Our target was a DUF5659 domain-containing protein from a Thorarchaeota archaeon, and the sequence we worked with may be only one domain of it. The binder was a nanobody, a single antibody domain that reaches its target mainly through three loops, CDR1, CDR2 and CDR3. Every structure and every verdict you will hear was computed; nothing was measured at the bench. We changed the binder step by step, and each variant was compared with the best design so far, which I will call the parent. Residues are numbered straight along each chain.

The target sequence: MESYKTSDIVLAAYLRLSGCQIIGIEKEGRQGTFVFASVDESLIRTFGLGNATVEPVAFHGAIRQLTTSVRLVDA

The starting binder: QVQLQESGGGLVQAGGSLRLSCAASGTIIRLNDVGWYRQAPGKEREFVATIKRSGSTEYADSVKGRFTISRDNAKNTVYLQMNSLKPEDTAVYYCAVLFNWLGLSPSESAYWGQGTQVTVSS

Computed backbone of the complex, before any changes:
């Protein structure tokens, strides 16, 4: 099963709200890469075409949580 | 959804040894701290050992000197070597991936395997 990785926190928050499972964070210095167990390619396509929608408060919360998670992950 | 697979349990005489494995596909184990916990019938699940993704280890007092936790990140696997087993070690052993980056307690951050039975006869 292929993992999906992204350092784009906007995409990561969208994927998280869409129900994708984060399995860890790879960290290089202060930069974090979110690792998902798997991601339906249709979600990636929807996001890339500018067609993704989110509830704004949930999305803001997801961004904050992911930002905090990067800081909490140690090497 | 990634599954954790424990193996290596079984029936063993007191004084014997077993080696438990916790494996998963991908990188979920390599990227995280991992713990072993156990639950005897009628009791609450209790801590046995943890290994951080850095390699640092911690053990419950009841198993120190007898159990050794280790990891093989290339195989995305964590092991629990259990030596000098006692009847009191009889339990279902669970591995758990610990998402410590969630900022919650270890039990609240845990992603559990299905468990493997260890039975130590006198």
């Amino acid at each position: 099963m292929e993992s999906y990785k992204t350092s784009d926190i906007v995409l990561a928050a969208y994927l998280r709200l869409s129900g994708c499972q984060i399995i860890g964070i790879e960290k290089e210095g202060r930069q974090g890469t979110f690792v998902f167990a798997s991601v339906d390619e249709s979600l990636i396509r929807t996001f890339g075409l500018g067609n993704a929608t989110v509830e704004p408060v949930a999305f803001h919360g997801a961004i904050r949580q992911l930002t905090t998670s990067v800081r909490l992950v140690d090497a | 959804q990634v599954q954790l697979q424990e193996s290596g349990g079984g029936l063993v005489q007191a004084g014997g040894s077993l080696r438990l494995s916790c494996a998963a596909s991908g990188t979920i184990i390599r990227l995280n701290d991992v713990g072993w916990y156990r639950q005897a019938p009628g009791k609450e699940r209790e801590f046995v050992a943890t290994i951080k993704r850095s390699g640092s280890t911690e053990y419950a007092d009841s198993v120190k000197g007898r159990f050794t936790i280790s990891r093989d990140n290339a195989k995305n696997t964590v092991y629990l070597q259990m030596n000098s087993l006692k009847p009191e070690d009889t339990a279902v052993y669970y591995c758990a991936v610990l998402f410590n980056w969630l900022g919650l307690s270890p039990s609240e951050s845990a992603y559990w395997g299905q468990g493997t039975q260890v039975t130590v006869s006198s």

Here is how that starting design sat in the model. Trp101 in CDR3 lay over the target's Ile22, Ile23, Gly24 and Ile25, and also met Ser69, Leu72 and Val73, with its backbone hydrogen-bonded to Ser69. Phe99, also in CDR3, rested on the target's Ile23. From CDR1, Ile28 met that same Ile23, Leu31 lay against Gly24 and Val35, Asn32 bonded to the backbone of Ile23, and Arg30 formed a salt bridge with Glu26. In CDR2, Arg53 reached the backbones of the target's Ile25 and Asp74. At the framework edge, the backbone of Val2 bonded to Gln21.

Trial 1 was I28D, in CDR1. The predicted outcome of I28D was a loss of binding to the target, a plain one, and the parent stayed as it was. The binder's Ile28 had rested on the target's Ile23, one greasy side chain against another. With aspartate there, the model gave no placement we could trust, so no new contacts can be read. A likely reason is that a charged group is a poor partner for an isoleucine.

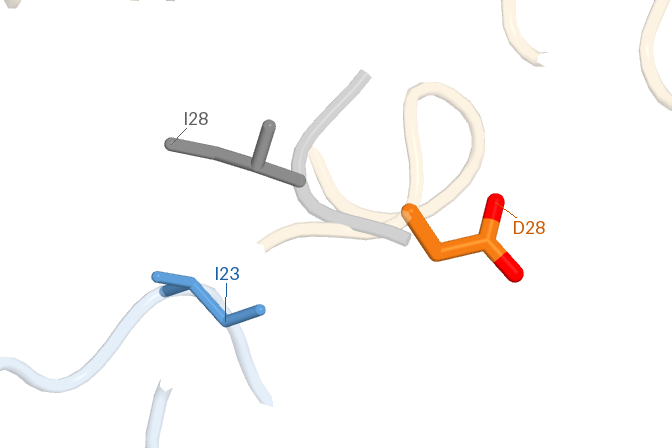
I28D laid onto the earlier design's pose, with the old side chain in gray, the new one in orange and the target's Ile23 in blue. Only one of the repeated predictions is pictured each time, with dashes for its possible hydrogen bonds; the text counts only contacts that most of the models share.

Trial 2 was I28S, at the same position. The predicted affinity of the I28S variant, set against the parent, came out far behind, and the mutation was dropped. The contact at stake was again the one between the binder's Ile28 and the target's Ile23. Serine carries no charge, but it is small and polar, so it probably could not replace that greasy contact. Here too the modelled pose was too uncertain to interpret.

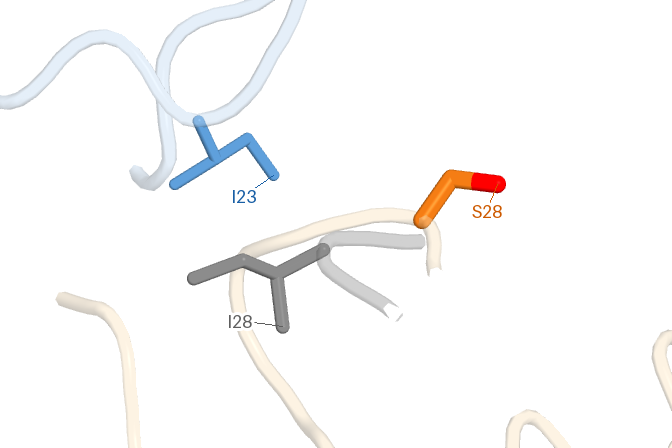
I28S laid onto the earlier design's pose, with the target's Ile23 drawn.

Trial 3 was S54K, in CDR2. By prediction, S54K left the binder a stronger binder, by a clear margin, and it became the new parent. Ser54 had made no steady contact with the target. Lys54 lay against the target's Asp74, and its neighbor Arg53 now formed a salt bridge with that same aspartate. In exchange, Arg53 gave up its bond to the backbone of Asp74, and Val2 lost its backbone bond to Gln21. The gain plausibly came from placing positive charge beside a negative residue.

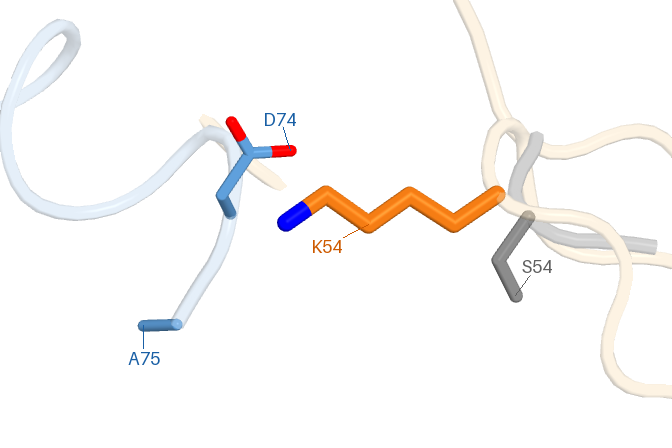
S54K in CDR2, with the target's Asp74 and Ala75 drawn.

Trial 4 was Y111K, near the end of CDR3. With Y111K made, recognition of the target was predicted to improve, again plainly, and the lysine was carried forward. Neither the old tyrosine nor the new lysine held a steady contact with the target, and no other contact was seen to change. So the contacts do not explain this result, and I would not build a story on it.

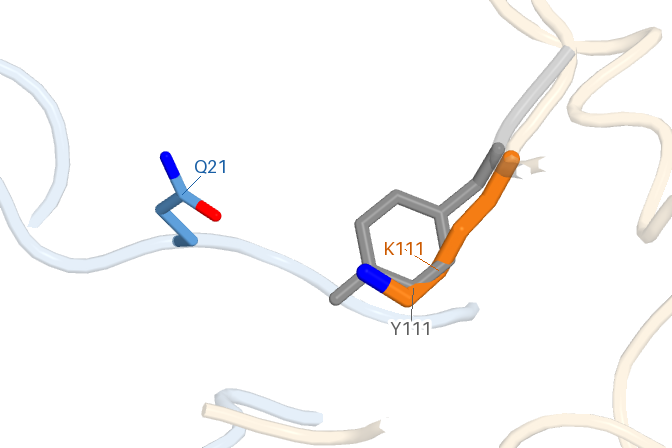
Y111K in CDR3, with the target's Gln21 drawn.

Trial 5 was R53A, in CDR2. The predicted outcome of R53A was a loss of binding to the target, and a large one, so the parent kept its arginine. In that parent, Arg53 bonded to the backbone of the target's Ile25, lay against Asp74 and formed a salt bridge with it. Ala53 had no steady contact at all, and the neighboring Lys54 lost its own salt bridge to Asp74. Alanine has neither charge nor a polar group in its side chain, which probably accounts for much of the damage.

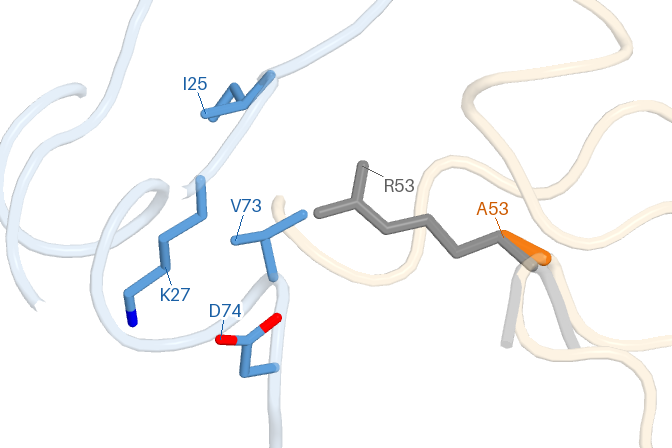
R53A in CDR2, with the target's Ile25, Lys27, Val73 and Asp74 drawn.

Trial 6 paired two mutations, L31V in CDR1 and R53S in CDR2. The predicted affinity of the L31V, R53S variant, set against the parent, came out far behind, and neither change was kept. Leu31 had rested on the target's Ile23, Gly24 and Val35, while Arg53 had held Ile25 and Asp74 as before. The variant's pose could not be trusted, so its contacts tell us nothing. Serine, like alanine, lacks the positive charge that faced Asp74, and that may be enough to explain the loss. What L31V did by itself remains open.

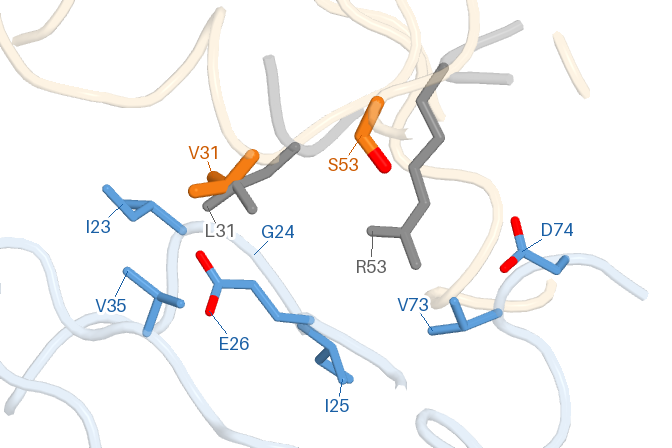
L31V and R53S, with the target's Ile23, Gly24, Ile25, Glu26, Val35, Val73 and Asp74 drawn.

Trial 7 was another pair, L31F in CDR1 and K54S in CDR2. By prediction, the pair left the binder a much weaker binder, and the parent went on unchanged. Leu31 had its contacts with the target's Ile23, Gly24 and Val35 to lose, and Lys54 had both a close contact and a salt bridge with Asp74. Once more the model settled on no dependable pose. Serine removed a charge that had suited Asp74, and phenylalanine is bulkier than leucine, but the trial cannot divide the blame between them.

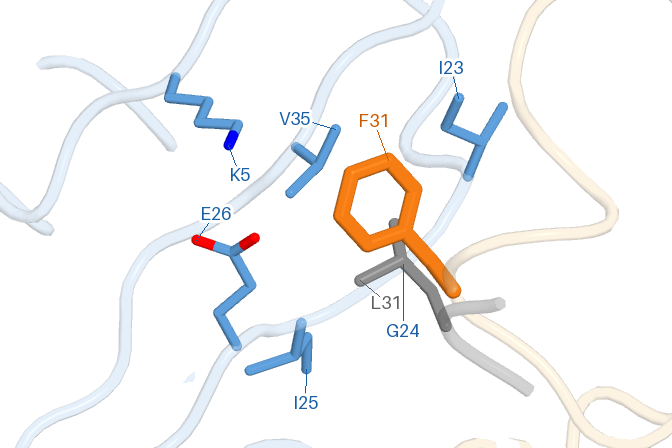
L31F in CDR1, with the target's Lys5, Ile23, Gly24, Ile25, Glu26 and Val35 drawn.

Trial 8 changed two CDR3 residues, F99L and L104N. With both made, recognition of the target was predicted to improve, plainly, and the pair was carried forward. Position 99 only grazed the target's Ile23, before and after, and position 104 had no steady contact either way. The changes showed up next door: Trp101 now lay against Ile23, and the backbone of Leu102 bonded to Gln65. Perhaps the loop settled a little better, but we cannot say which mutation was responsible.

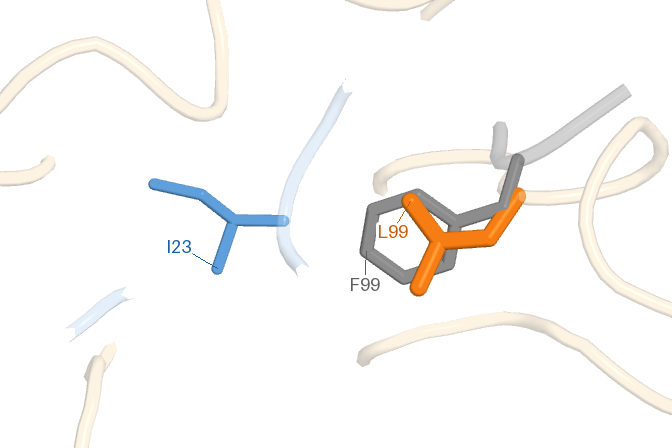
F99L in CDR3, with the target's Ile23 drawn.

Trial 9 returned to CDR1 with I28N. The predicted outcome of I28N was a loss of binding to the target, a large one, and the isoleucine stayed. The binder's Ile28 still rested on the target's Ile23 in this parent. Asparagine is uncharged but polar, so it was probably a poor match for that greasy neighbor, as aspartate and serine had been. No reliable pose came out of the model for this variant.

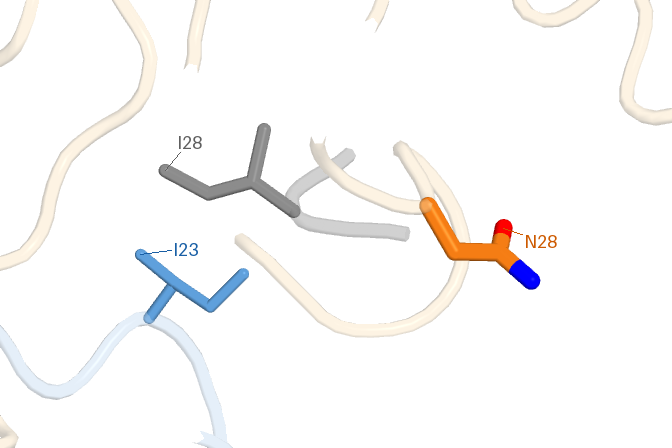
I28N in CDR1, with the target's Ile23 drawn.

Trial 10 was N104D, in CDR3. The predicted affinity of the N104D variant, set against the parent, came out even, so the asparagine was kept. Asn104 had no steady contact; Asp104 brushed the target's Gln65. Elsewhere in the loop, the binder's Glu108 picked up a salt bridge with the target's Arg16. That looks useful on paper, and the contacts do not tell us why it brought no predicted gain.

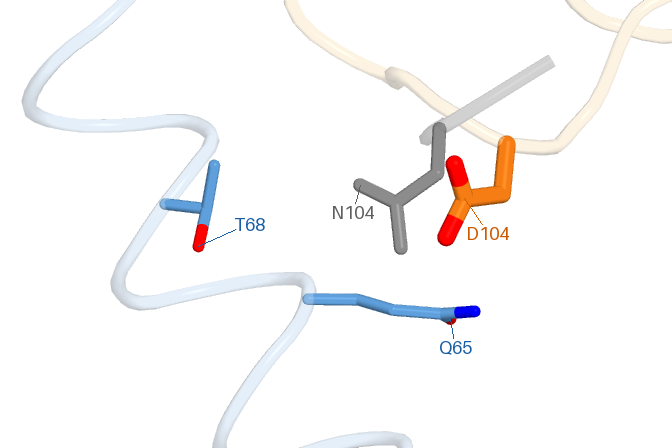
N104D in CDR3, with the target's Gln65 and Thr68 drawn.

Trial 11 was W101S, in the middle of CDR3. By prediction, W101S left the binder a weaker binder, plainly so, and the tryptophan was retained. Trp101 had covered the target from Ile22 through Ile25 and reached Ser69, Leu72 and Val73. Ser101 kept only the backbone bond to Ser69. The pose shifted, and Leu102 moved onto Ile23, Gly24 and Ile25 while losing its backbone bond to Gln65. A small polar serine probably could not cover that greasy surface, and Leu102 seems to have made up only part of the difference.

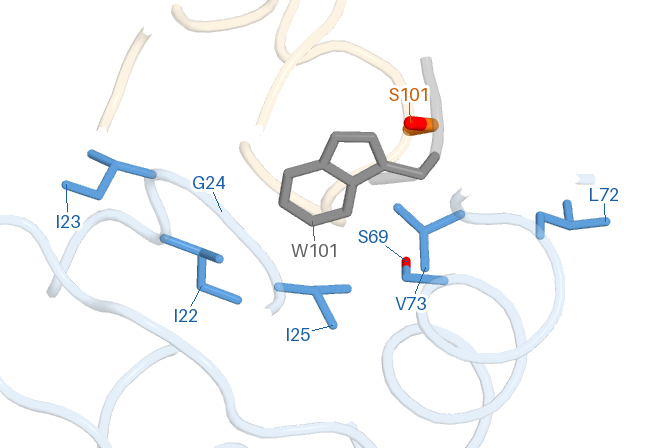
W101S in CDR3, with the target's Ile22, Ile23, Gly24, Ile25, Ser69, Leu72 and Val73 drawn.

Trial 12 was G103L, two residues along the same loop. With G103L made, recognition of the target was predicted to improve, by a plain step, and the leucine joined the parent. Gly103 had only brushed the target's Gln65. Leu103 bonded to Gln65 through its backbone and rested its side chain on Leu72. Around it, Val2 met Gln21, Leu102 lay against Gln65 in place of its former backbone bond, and Ser105 bonded to Arg16. The likeliest reason is the greasy side chain that glycine lacks, set against the target's Leu72.

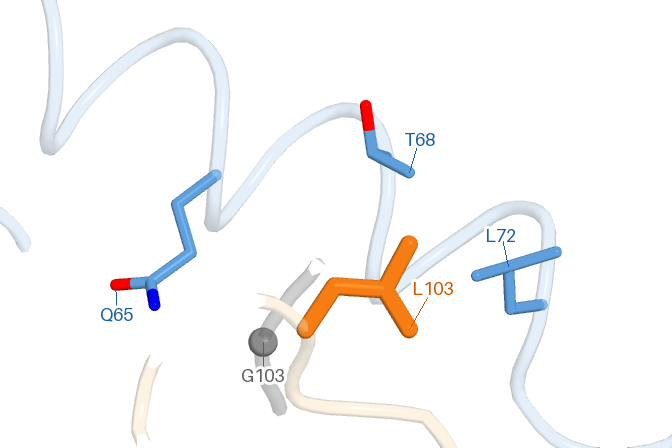
G103L in CDR3, with the target's Gln65, Thr68 and Leu72 drawn.

Trial 13 combined L99F and L103V, both in CDR3. The predicted outcome of the pair was no real change in binding to the target, and the parent kept both leucines. Phe99 rested on the target's Ile23 just as Leu99 had. Val103 held the backbone bond to Gln65 but met Thr68 instead of Leu72, and Val2 lost its contact with Gln21. All four side chains are greasy, which may be why little changed, although two opposing effects could also have cancelled.

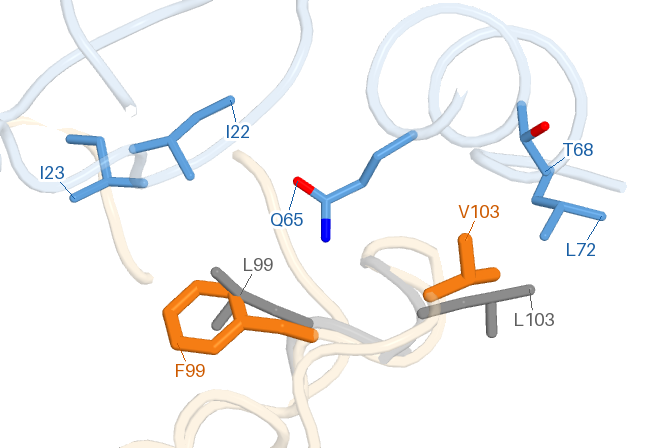
L99F and L103V in CDR3, with the target's Ile22, Ile23, Gln65, Thr68 and Leu72 drawn.

Trial 14 was S105G, further along CDR3. The predicted affinity of the S105G variant, set against the parent, came out far behind, and the serine stayed. Ser105 had hydrogen-bonded to the target's Arg16 and Gln65; Gly105 merely grazed Arg16. The pose shifted as well. Trp101 came away from Ile22 and Gly24, and Val2 from Gln21, while Leu102 moved onto Thr68 and Ser69 and the backbone of Leu103 bonded to Arg16. Glycine has no side chain to offer those polar partners, and that probably started the trouble.

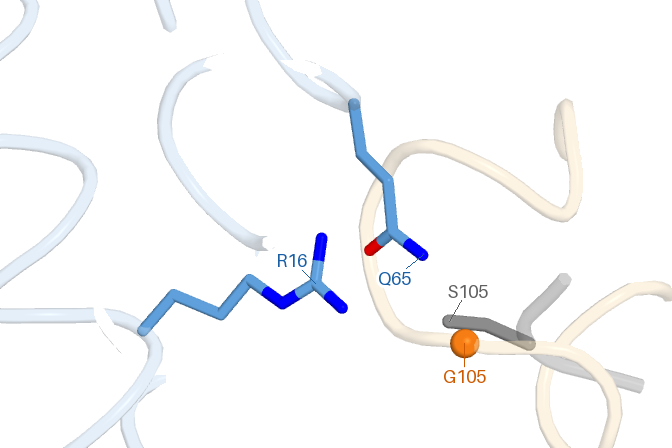
S105G in CDR3, with the target's Arg16 and Gln65 drawn.

Trial 15 was R30Y, in CDR1. By prediction, R30Y left the binder a much weaker binder, and the arginine was kept. Arg30 formed a salt bridge with the target's Glu26, even though it also sat near the like-charged Lys5. Tyrosine is neutral at ordinary pH and cannot replace that salt bridge, which is the likely reason. The variant's own pose was too unsure to show what the tyrosine did instead.

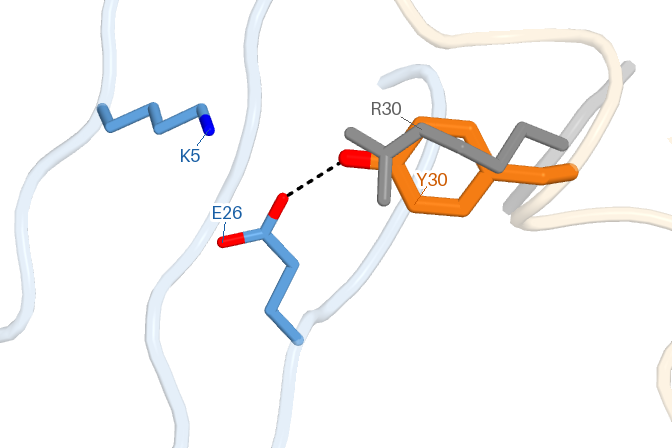
R30Y in CDR1, with the target's Lys5 and Glu26 drawn.

Trial 16 joined I28F in CDR1 to L103E in CDR3. With both made, recognition of the target was predicted to deteriorate badly, and the parent stood. Ile28 had rested on the target's Ile23, and Leu103 on Leu72, with its backbone bonded to Gln65. The model offered no trustworthy pose for the pair. A charged glutamate is a poor match for Leu72, which may be part of the answer, but the share owed to phenylalanine cannot be separated out.

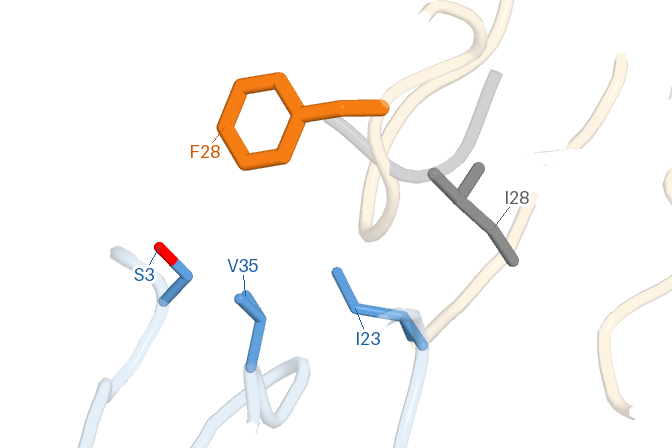
I28F laid onto the earlier design's pose, with the target's Ser3, Ile23 and Val35 drawn.

The best design overall was therefore the parent that came out of trial 12, carrying S54K, Y111K, F99L, L104N and G103L. Its predicted binding was far stronger than that of the starting design.

The best binder: QVQLQESGGGLVQAGGSLRLSCAASGTIIRLNDVGWYRQAPGKEREFVATIKRKGSTEYADSVKGRFTISRDNAKNTVYLQMNSLKPEDTAVYYCAVLLNWLLNSPSESAKWGQGTQVTVSS

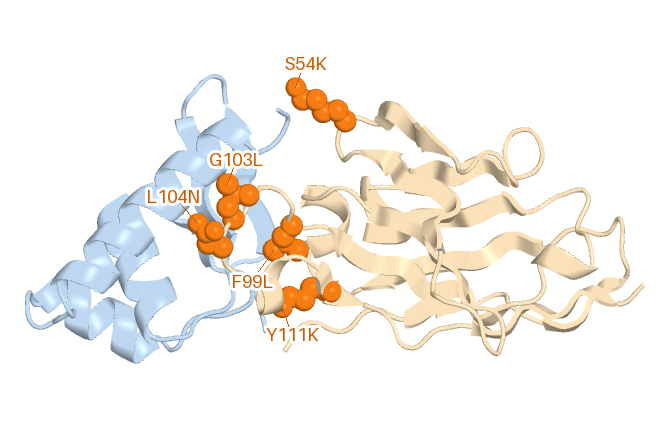
The whole complex of the best design, with the target in pale blue, the binder in pale orange and the side chains that differ from the start as orange spheres.

So what did this target want from a binder? The predictions favored a greasy center with charged and polar contacts around it. At the center, position 101 called for a broad aromatic side chain over the target's Ile22 to Ile25 and Leu72; serine was too little. Position 28 called for isoleucine against Ile23, and aspartate, serine and asparagine were all predicted to cost binding. Phenylalanine there was tried only alongside another change, so it remains in doubt. Position 103 favored leucine over glycine, with valine perhaps tolerable and glutamate suspect, since both came in pairs. Position 99 seemed to accept either leucine or phenylalanine.

Around that center, the predictions favored arginine at 53, facing Asp74 and the backbone of Ile25, with lysine at 54 adding positive charge. They favored arginine at 30 for Glu26, and serine at 105 for Arg16 and Gln65. Leucine at 31 is best left alone, though neither replacement was tested by itself. Lysine at 111 was favored for reasons the contacts do not show. Above all, the predictions advised against putting polar groups against Ile23, and against stripping away the side chains that meet Asp74, Glu26 and Arg16.